Researcher: The target is an mRNA interferase from Lactobacillaceae.

Target sequence: MTKEDIAQGSIFMVNLDPVIGHEQGRKRPVIVVSIPDFYKLTGEVLVVPITSQFKSFGLTVEINSTKKSNGIHGLALCQHIRSIDIKARTGKMIGKCTGKELNKVIDIIDKSLHI

Starting minibinder: SKRERMAEFRRTAAIQIRFFRKVLERAARSGGKNPYSGKTLEELQAAFTRFLATLARRFEEIAAS

Folding the sequences together gives this model.
């Protein structure tokens, strides 16, 4: 995985749960919000997790603008933005969200961080 | 469009700057090193300066497009 592979709007499958023995924690899709230089300089990637459960909790954005390349359909949980070590969490790129979807996510996070 | 790209850039830049500062704060509280990269606080402060320069260059590129 190179710095250029971790672009804004990329969707990665990552392990966000602790791993116990040979049991795998559930991998979850996440949207990358940071630019590649953020990873290069910090060793971390800013991500927003996507859930397949369509219960309306918190600040969410529906991800489903194209089905042909990634098959991802869910809610981006914008209030759960976090910085992760994507390499240690075995992140694998599985697709991209649209520019419109990314803009909605960024806008919600920006408004929620307005202090 | 250029207007949309600039607005998106500004918002995402602000978010990343805030979280980069959180990385610095974590390193300061963790004995002066980032637990993921192993970088020292001094190295991360220099990296933050470089990150801001990167954002400034991208801003100028969008503005000039």
């Amino acid at each position: 995985m190179t710095k250029e592979d971790i672009a804004q709007g990329s969707i990665f499958m990552v392990n966000l749960d602790p791993v116990i023995g040979h049991e795998q924690g559930r991998k979850r899709p996440v949207i990358v919000v940071s630019i590649p230089d953020f990873y290069k300089l910090t060793g971390e990637v800013l991500v927003v997790p996507i859930t397949s459960q369509f219960k309306s909790f918190g600040l969410t954005v529906e991800i489903n603008s194209t089905k042909k390349s990634n098959g991802i359909h869910g809610l981006a949980l914008c209030q759960h933005i976090r910085s992760i070590d994507i390499k240690a969490r075995t992140g694998k790129m599985i697709g991209k969200c649209t520019g419109k979807e990314l803009n909605k996510v960024i806008d919600i996070i920006d408004k929620s961080l307005h202090i | 469009s250029k207007r949309e790209r600039m607005a998106e850039f500004r918002r995402t830049a602000a978010i990343q700057i805030r979280f980069f500062r959180k990385v610095l704060e974590r390193a300061a509280r963790s004995g002066g090193k980032n637990p993921y990269s192993g970088k020292t606080l001094e190295e991360l402060q220099a990296a933050f300066t470089r990150f801001l320069a990167t954002l400034a260059r991208r801003f100028e590129e969008i503005a000039a497009s």

Modeller: All structures and outcomes here are computed predictions, with no experimental check.

Researcher: What does F51Y/T54V do? In the binder's second helix, F51 packs against target I35, D37, F38 and L41, and T54 hydrogen-bonds to that D37.

Modeller: It is a much poorer predicted binder, with no reliable pose. Tyrosine brings a hydroxyl to a largely nonpolar patch, and valine removes the hydroxyl that bonded to the aspartate. Either could be responsible.

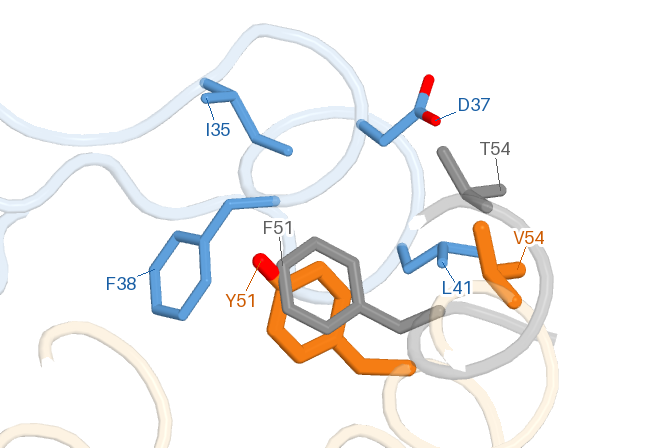
F51Y/T54V beside target I35, D37, F38 and L41, with old side chains gray, new ones orange and target residues blue. Here and below, any dashes link polar atoms that lie close in one sampled model; the text goes by what most predictions agree on, which may be fewer bonds.

Researcher: And Y36F/F51I? Besides changing F51, it alters the binder's loop, where Y36 rests on target E44 and D85.

Modeller: Expected affinity drops sharply, and the binder cannot be placed with confidence. Isoleucine may not cover what the flat ring covers, though the loop's lost hydroxyl could also matter.

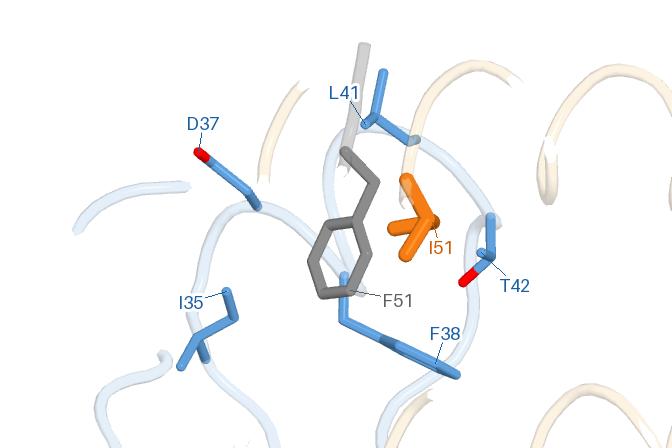
F51I with target I35, D37, F38, L41 and T42.

Researcher: In the binder's first helix, Q16 touches target S34, I35 and F38 and hydrogen-bonds to the I35 backbone. How does Q16F fare?

Modeller: It is predicted to diminish binding greatly, leaving the pose uncertain. Phenylalanine is bulkier and cannot make that hydrogen bond, so the site probably needs glutamine's slim shape and amide.

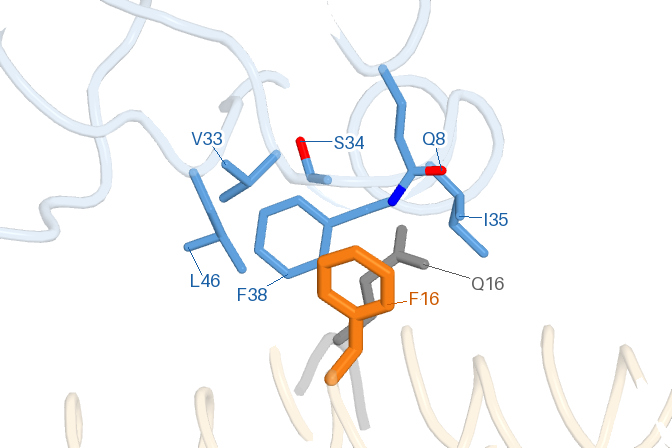
Q16F with target Q8, V33, S34, I35, F38 and L46.

Researcher: What about R18K/R26Y? Both are in the first helix, R18 lying against target L113 and R26 forming a salt bridge with target E44.

Modeller: The pair is expected to reduce affinity severely, and no dependable complex emerges. Lysine keeps the charge at 18, whereas tyrosine gives it up at 26. That makes the salt bridge a suspect, but the effects aren't separated.

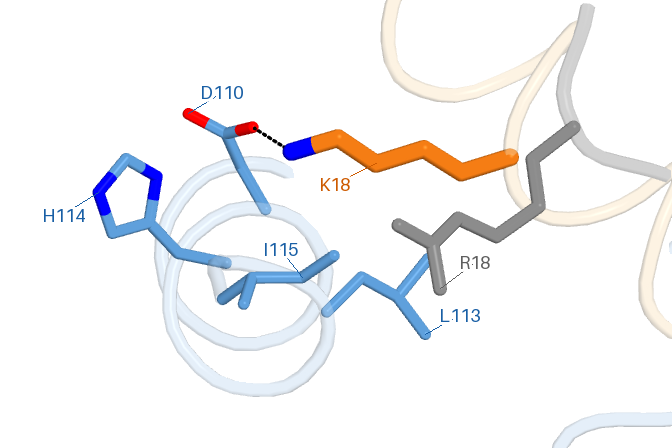
R18K near target D110, L113, H114 and I115.

Researcher: The binder's L55, in the second helix, only grazes target I35. What happens with L55A?

Modeller: Predicted binding falls steeply, with no trustworthy pose. So marginal a contact doesn't explain that. Perhaps leucine helps hold the binder's own helices in position.

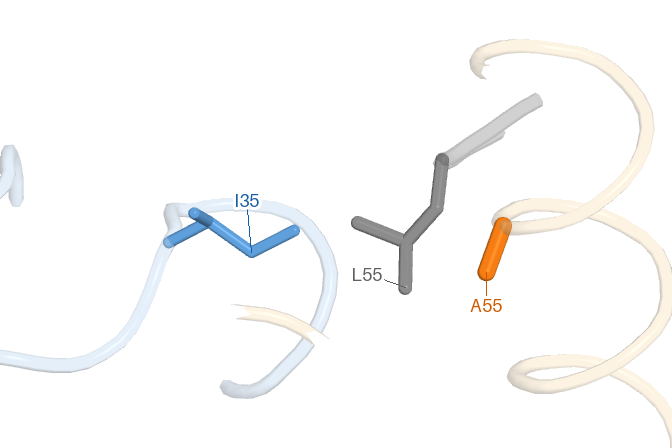
L55A near target I35.

Researcher: Take F51M alone, replacing the ring that lies on target I35, D37, F38 and L41.

Modeller: This variant is a far poorer predicted binder, and its placement is unresolved. Methionine is hydrophobic but narrow and flexible, which suggests that the patch needs phenylalanine's broad, rigid surface as well as its oiliness.

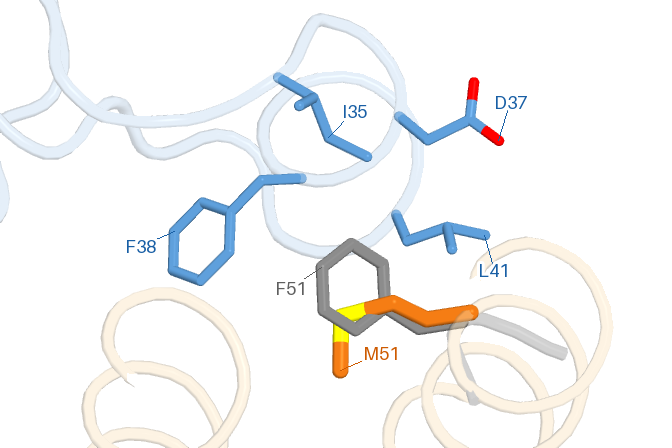
F51M, laid onto the parent's pose, with target I35, D37, F38 and L41.

Researcher: Would Q16R change things? Like the glutamine that bonds to the target's I35 backbone, arginine can donate hydrogen bonds.

Modeller: A large loss of affinity is expected, again without a credible pose. Arginine is longer and charged, and may not fit beside target I35 and F38. Polarity alone seems insufficient here.

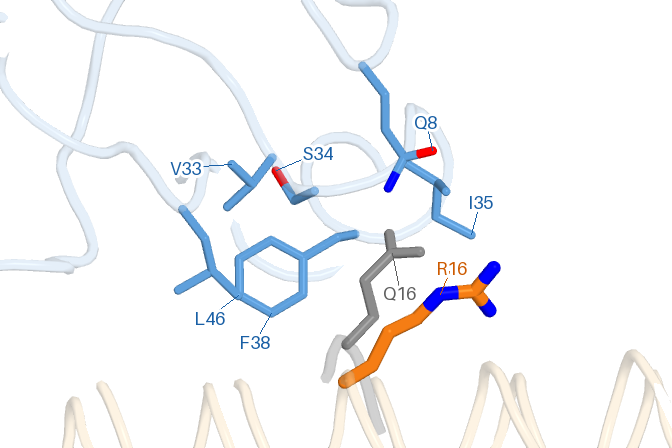
Q16R with target Q8, V33, S34, I35, F38 and L46.

Researcher: How about V23Q/Y36K? The binder's V23, in the first helix, contacts target T42, and Y36 leans on target E44 and D85.

Modeller: That is predicted to diminish binding. Q23 keeps the T42 contact and hydrogen-bonds to E44, but K36 lands near the target's R89, where like charges may repel. Elsewhere, binder R18 reaches target I115, while binder N34 loses its bond to E44, and binder T12 and I15 lose contact with target I106 and D110, respectively. Neither replacement can be singled out.

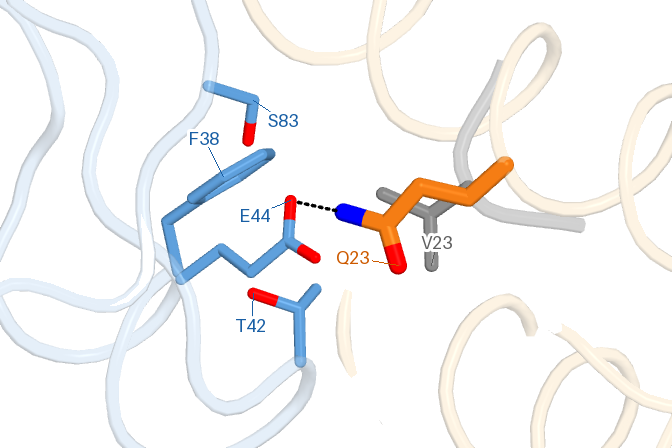
V23Q with target F38, T42, E44 and S83.

Researcher: I15, in the binder's first helix, sits against I106, I109 and D110 on a target helix. What comes of I15V?

Modeller: It is expected to reduce affinity greatly, and the pose becomes unreliable. Valine is one carbon smaller, and this particular parent sequence may have too little grip elsewhere to spare any packing.

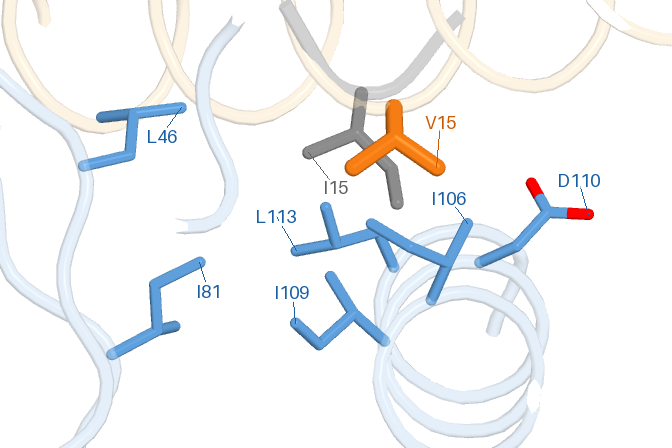
I15V with target L46, I81, I106, I109, D110 and L113.

Researcher: And F20N? That first-helix phenylalanine packs against target F38, L41 and T42.

Modeller: The result is a much poorer predicted binder with no settled position on the target. A small polar amide probably cannot replace a nonpolar ring on this mostly hydrophobic surface.

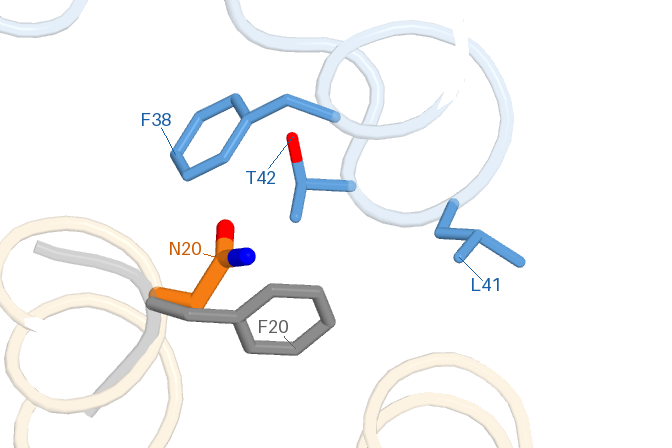
F20N, laid onto the parent's pose, with target F38, L41 and T42.

Researcher: A14, also in the first helix, makes no consistent contact with the target. What does A14R do?

Modeller: It is predicted to boost binding substantially. R14 forms a salt bridge with target D110, and binder V23 now also touches target E44. The likely gain is that arginine reaches an acidic group alanine cannot, while leaving the hydrophobic packing in place. This variant becomes the parent sequence.

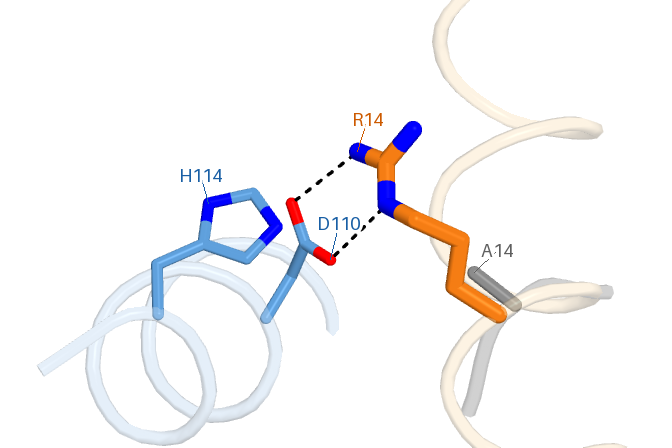
A14R with target D110 and H114.

Researcher: On that parent, what about L55Y, enlarging the leucine that just brushes target I35?

Modeller: Expected affinity is far lower. Y55 does pack on I35, but binder T12 loses its hydrogen bond to target Q8, and binder V23 leaves target E44. With both a smaller and a larger residue faring badly, leucine's size may be what keeps the helices properly arranged.

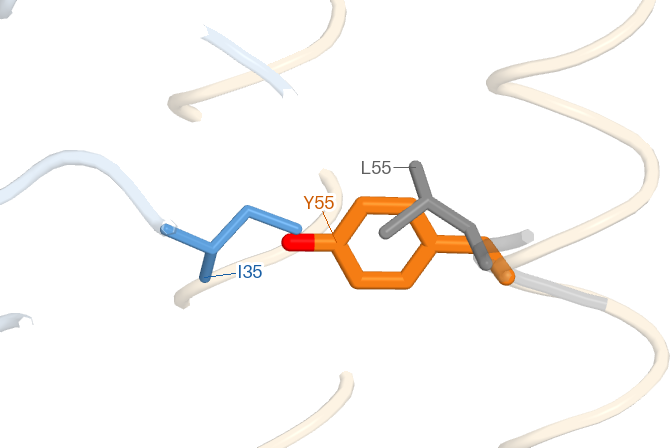
L55Y beside target I35.

Researcher: Consider V23Y/R26G. The binder's V23 touches target T42 and E44, and R26 pairs with E44.

Modeller: Together they are predicted to diminish binding drastically, with no convincing pose. Glycine removes the salt bridge and tends to destabilize helices, while tyrosine may crowd valine's space. Either or both could contribute.

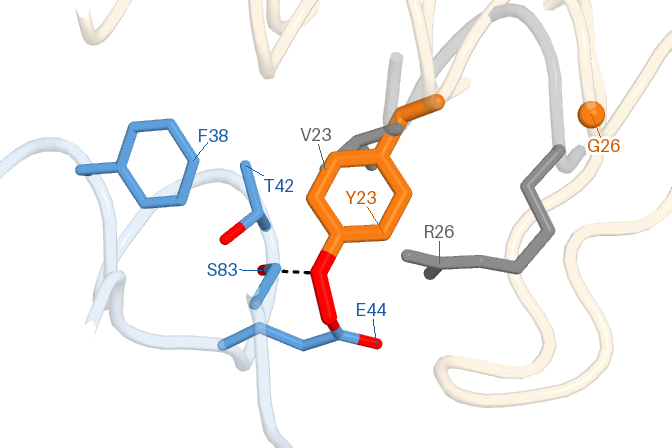
V23Y/R26G with target F38, T42, E44 and S83.

Researcher: What of R18M/N34D? The binder's R18 packs on target L113, and its loop residue N34 hydrogen-bonds to target E44.

Modeller: This is a far poorer predicted binder. M18 still lies on L113, but D34 has no stable contact, and binder V23 and Y36 come away from target E44 and D85, respectively. Aspartate cannot donate asparagine's hydrogen bond and may repel E44, although losing arginine's charge could also count.

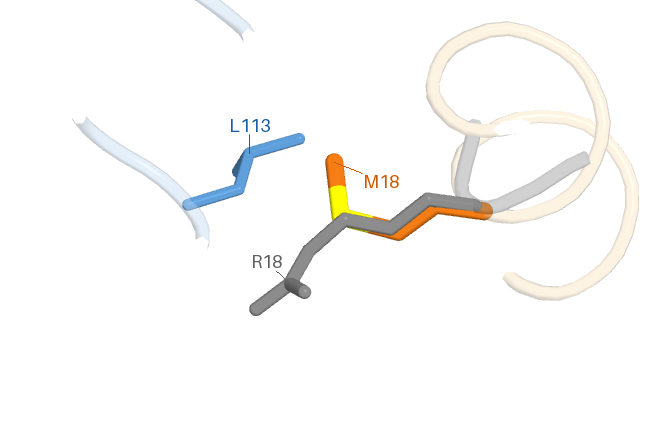
R18M beside target L113.

Researcher: And Y36H/F51R? The binder's Y36 now rests on target D85, and F51 still covers target I35, D37, F38 and L41.

Modeller: They are expected to reduce affinity heavily, and no pose is reliable. Even with D37 nearby, arginine probably suits that nonpolar patch badly, in keeping with the other F51 variants. Histidine's share is unknown.

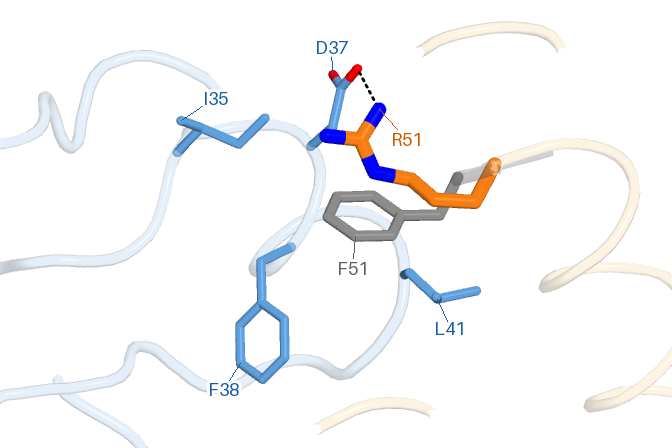
F51R with target I35, D37, F38 and L41.

Researcher: How does F20Y/Y36H compare? It changes the binder's ring on target F38, L41 and T42, along with the one on target D85.

Modeller: Predicted binding is much weaker. Y20 keeps F38 and T42 but loses L41, H36 only skims target E44 and D85, and binder V23 slips off E44. The added hydroxyl may displace the ring at 20, or histidine may hold the loop less well.

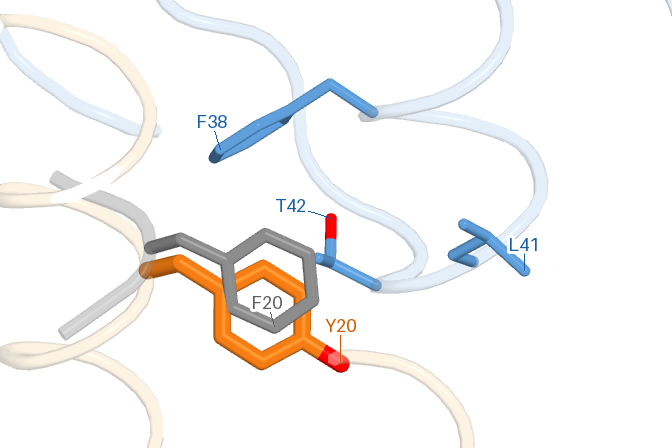
F20Y with target F38, L41 and T42.

Researcher: What about Y36E/K39R? Both are in the binder's loop, with Y36 against target D85 and K39 scarcely reaching target K40 and L41.

Modeller: This pair is expected to enhance affinity. E36 forms a salt bridge with target R89, hydrogen-bonds to the D85 backbone and packs against E44, I84 and D85. R39 hydrogen-bonds to the target's L41 backbone and touches T42. Binder R18 gains a bond to the target's L113 backbone, and binder S37 and L44 meet target E44 and T42, respectively, though V23 leaves E44.

Despite the acidic neighbors, R89 may be what sets the preferred charge at 36, which would also fit the lysine variant. The two replacements share the credit, and both join A14R in the parent sequence.

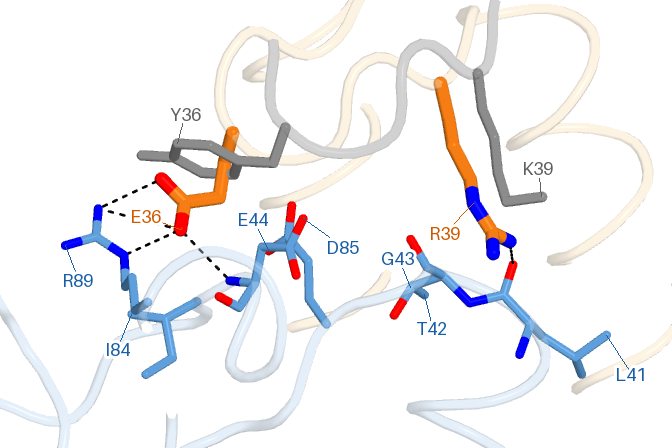
Y36E/K39R, with the old binder laid onto the new pose, beside target L41, T42, G43, E44, I84, D85 and R89.

Researcher: What does T12S/I15V do here? In the first helix, T12 hydrogen-bonds to target Q8, and I15 packs on target I106, I109 and D110.

Modeller: Predicted binding is essentially unchanged, so the parent sequence stays. S12 keeps the Q8 bond and touches I106, which V15 no longer reaches. Binder R11 gains a salt bridge to target D107 and binder E8 meets target N103, while binder Q16 loses target F38 and a bond to the V33 backbone.

I15V alone was very costly earlier. Serine may compensate, or the replacements adopted since may make the interface more forgiving.

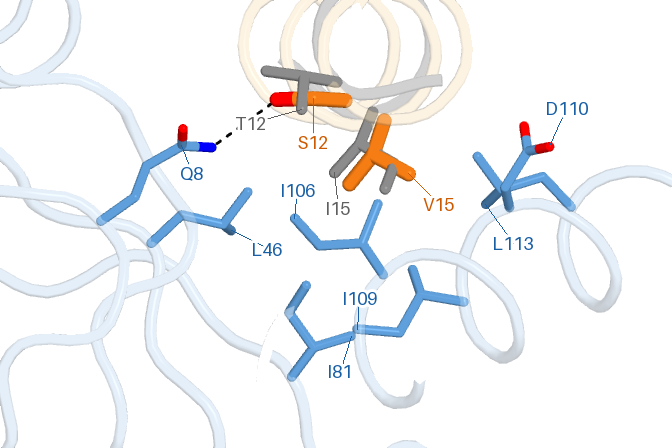
T12S/I15V with target Q8, L46, I81, I106, I109, D110 and L113.

Researcher: And S37Y, where the binder's loop serine lies against target E44?

Modeller: It is predicted to diminish binding sharply. Y37 packs on E44 and hydrogen-bonds to it, but binder N34 loses its own bond there, and binder E36 comes off target E44 and I84. Binder E8 and R11 gain contacts with target N103 and D107, evidently without making up the loss. The large ring probably disrupts the loop's fit.

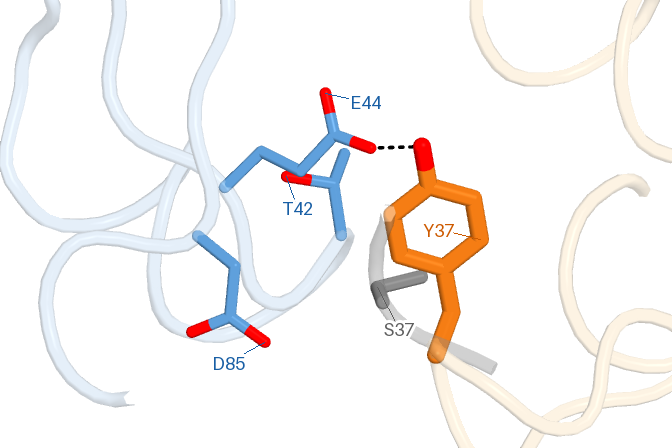
S37Y with target T42, E44 and D85.

Researcher: Which design comes out best overall?

Modeller: A14R/Y36E/K39R, a far better predicted binder than the starting design, with a confidently modelled interface.

Final sequence: SKRERMAEFRRTARIQIRFFRKVLERAARSGGKNPESGRTLEELQAAFTRFLATLARRFEEIAAS

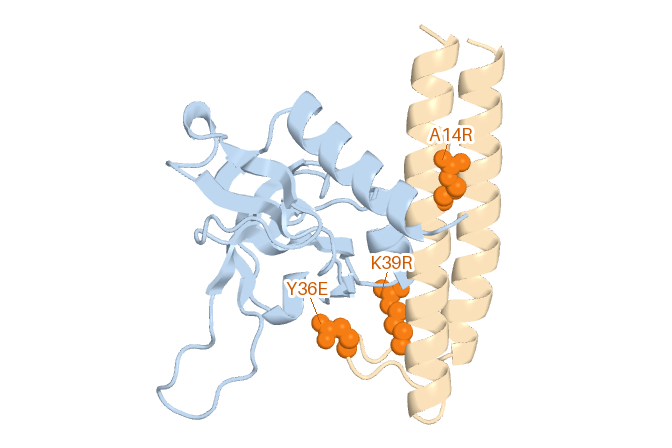
The final complex, with the target pale blue, the binder pale orange and side chains that differ from the start as orange spheres.

Researcher: So what does this target want from a binder?

Modeller: The predictions favor a closely fitted hydrophobic center. Binder F20 and F51 cover the target patch formed by I35, F38, L41 and T42, and no variant replacing either holds up. Glutamine at 16 suits the target's V33 and I35 backbone, and leucine is preferred at 55 despite its slight contact. Binder I15 supplies aliphatic packing on target I106 and I109, with valine tolerated only in one context. Binder F19 lies on target L46 and I81, but no variant probes it.

Around that center, they favor matched charges and hydrogen bonds. Arginine at 14, facing target D110, is the clearest single gain. Glutamate at 36 and arginine at 39 help as a pair, engaging target R89 and nearby backbone. Binder R26 and N34 on target E44, and R18 on target L113, look worth keeping, though each is changed only in combination.

They disfavor smaller or more polar substitutes for the rings at 20 and 51, bulky residues at 16, 37 and 55, and probably positive charge near target R89 or negative charge at 34. A new contact is no guarantee of better predicted binding when neighboring residues lose theirs.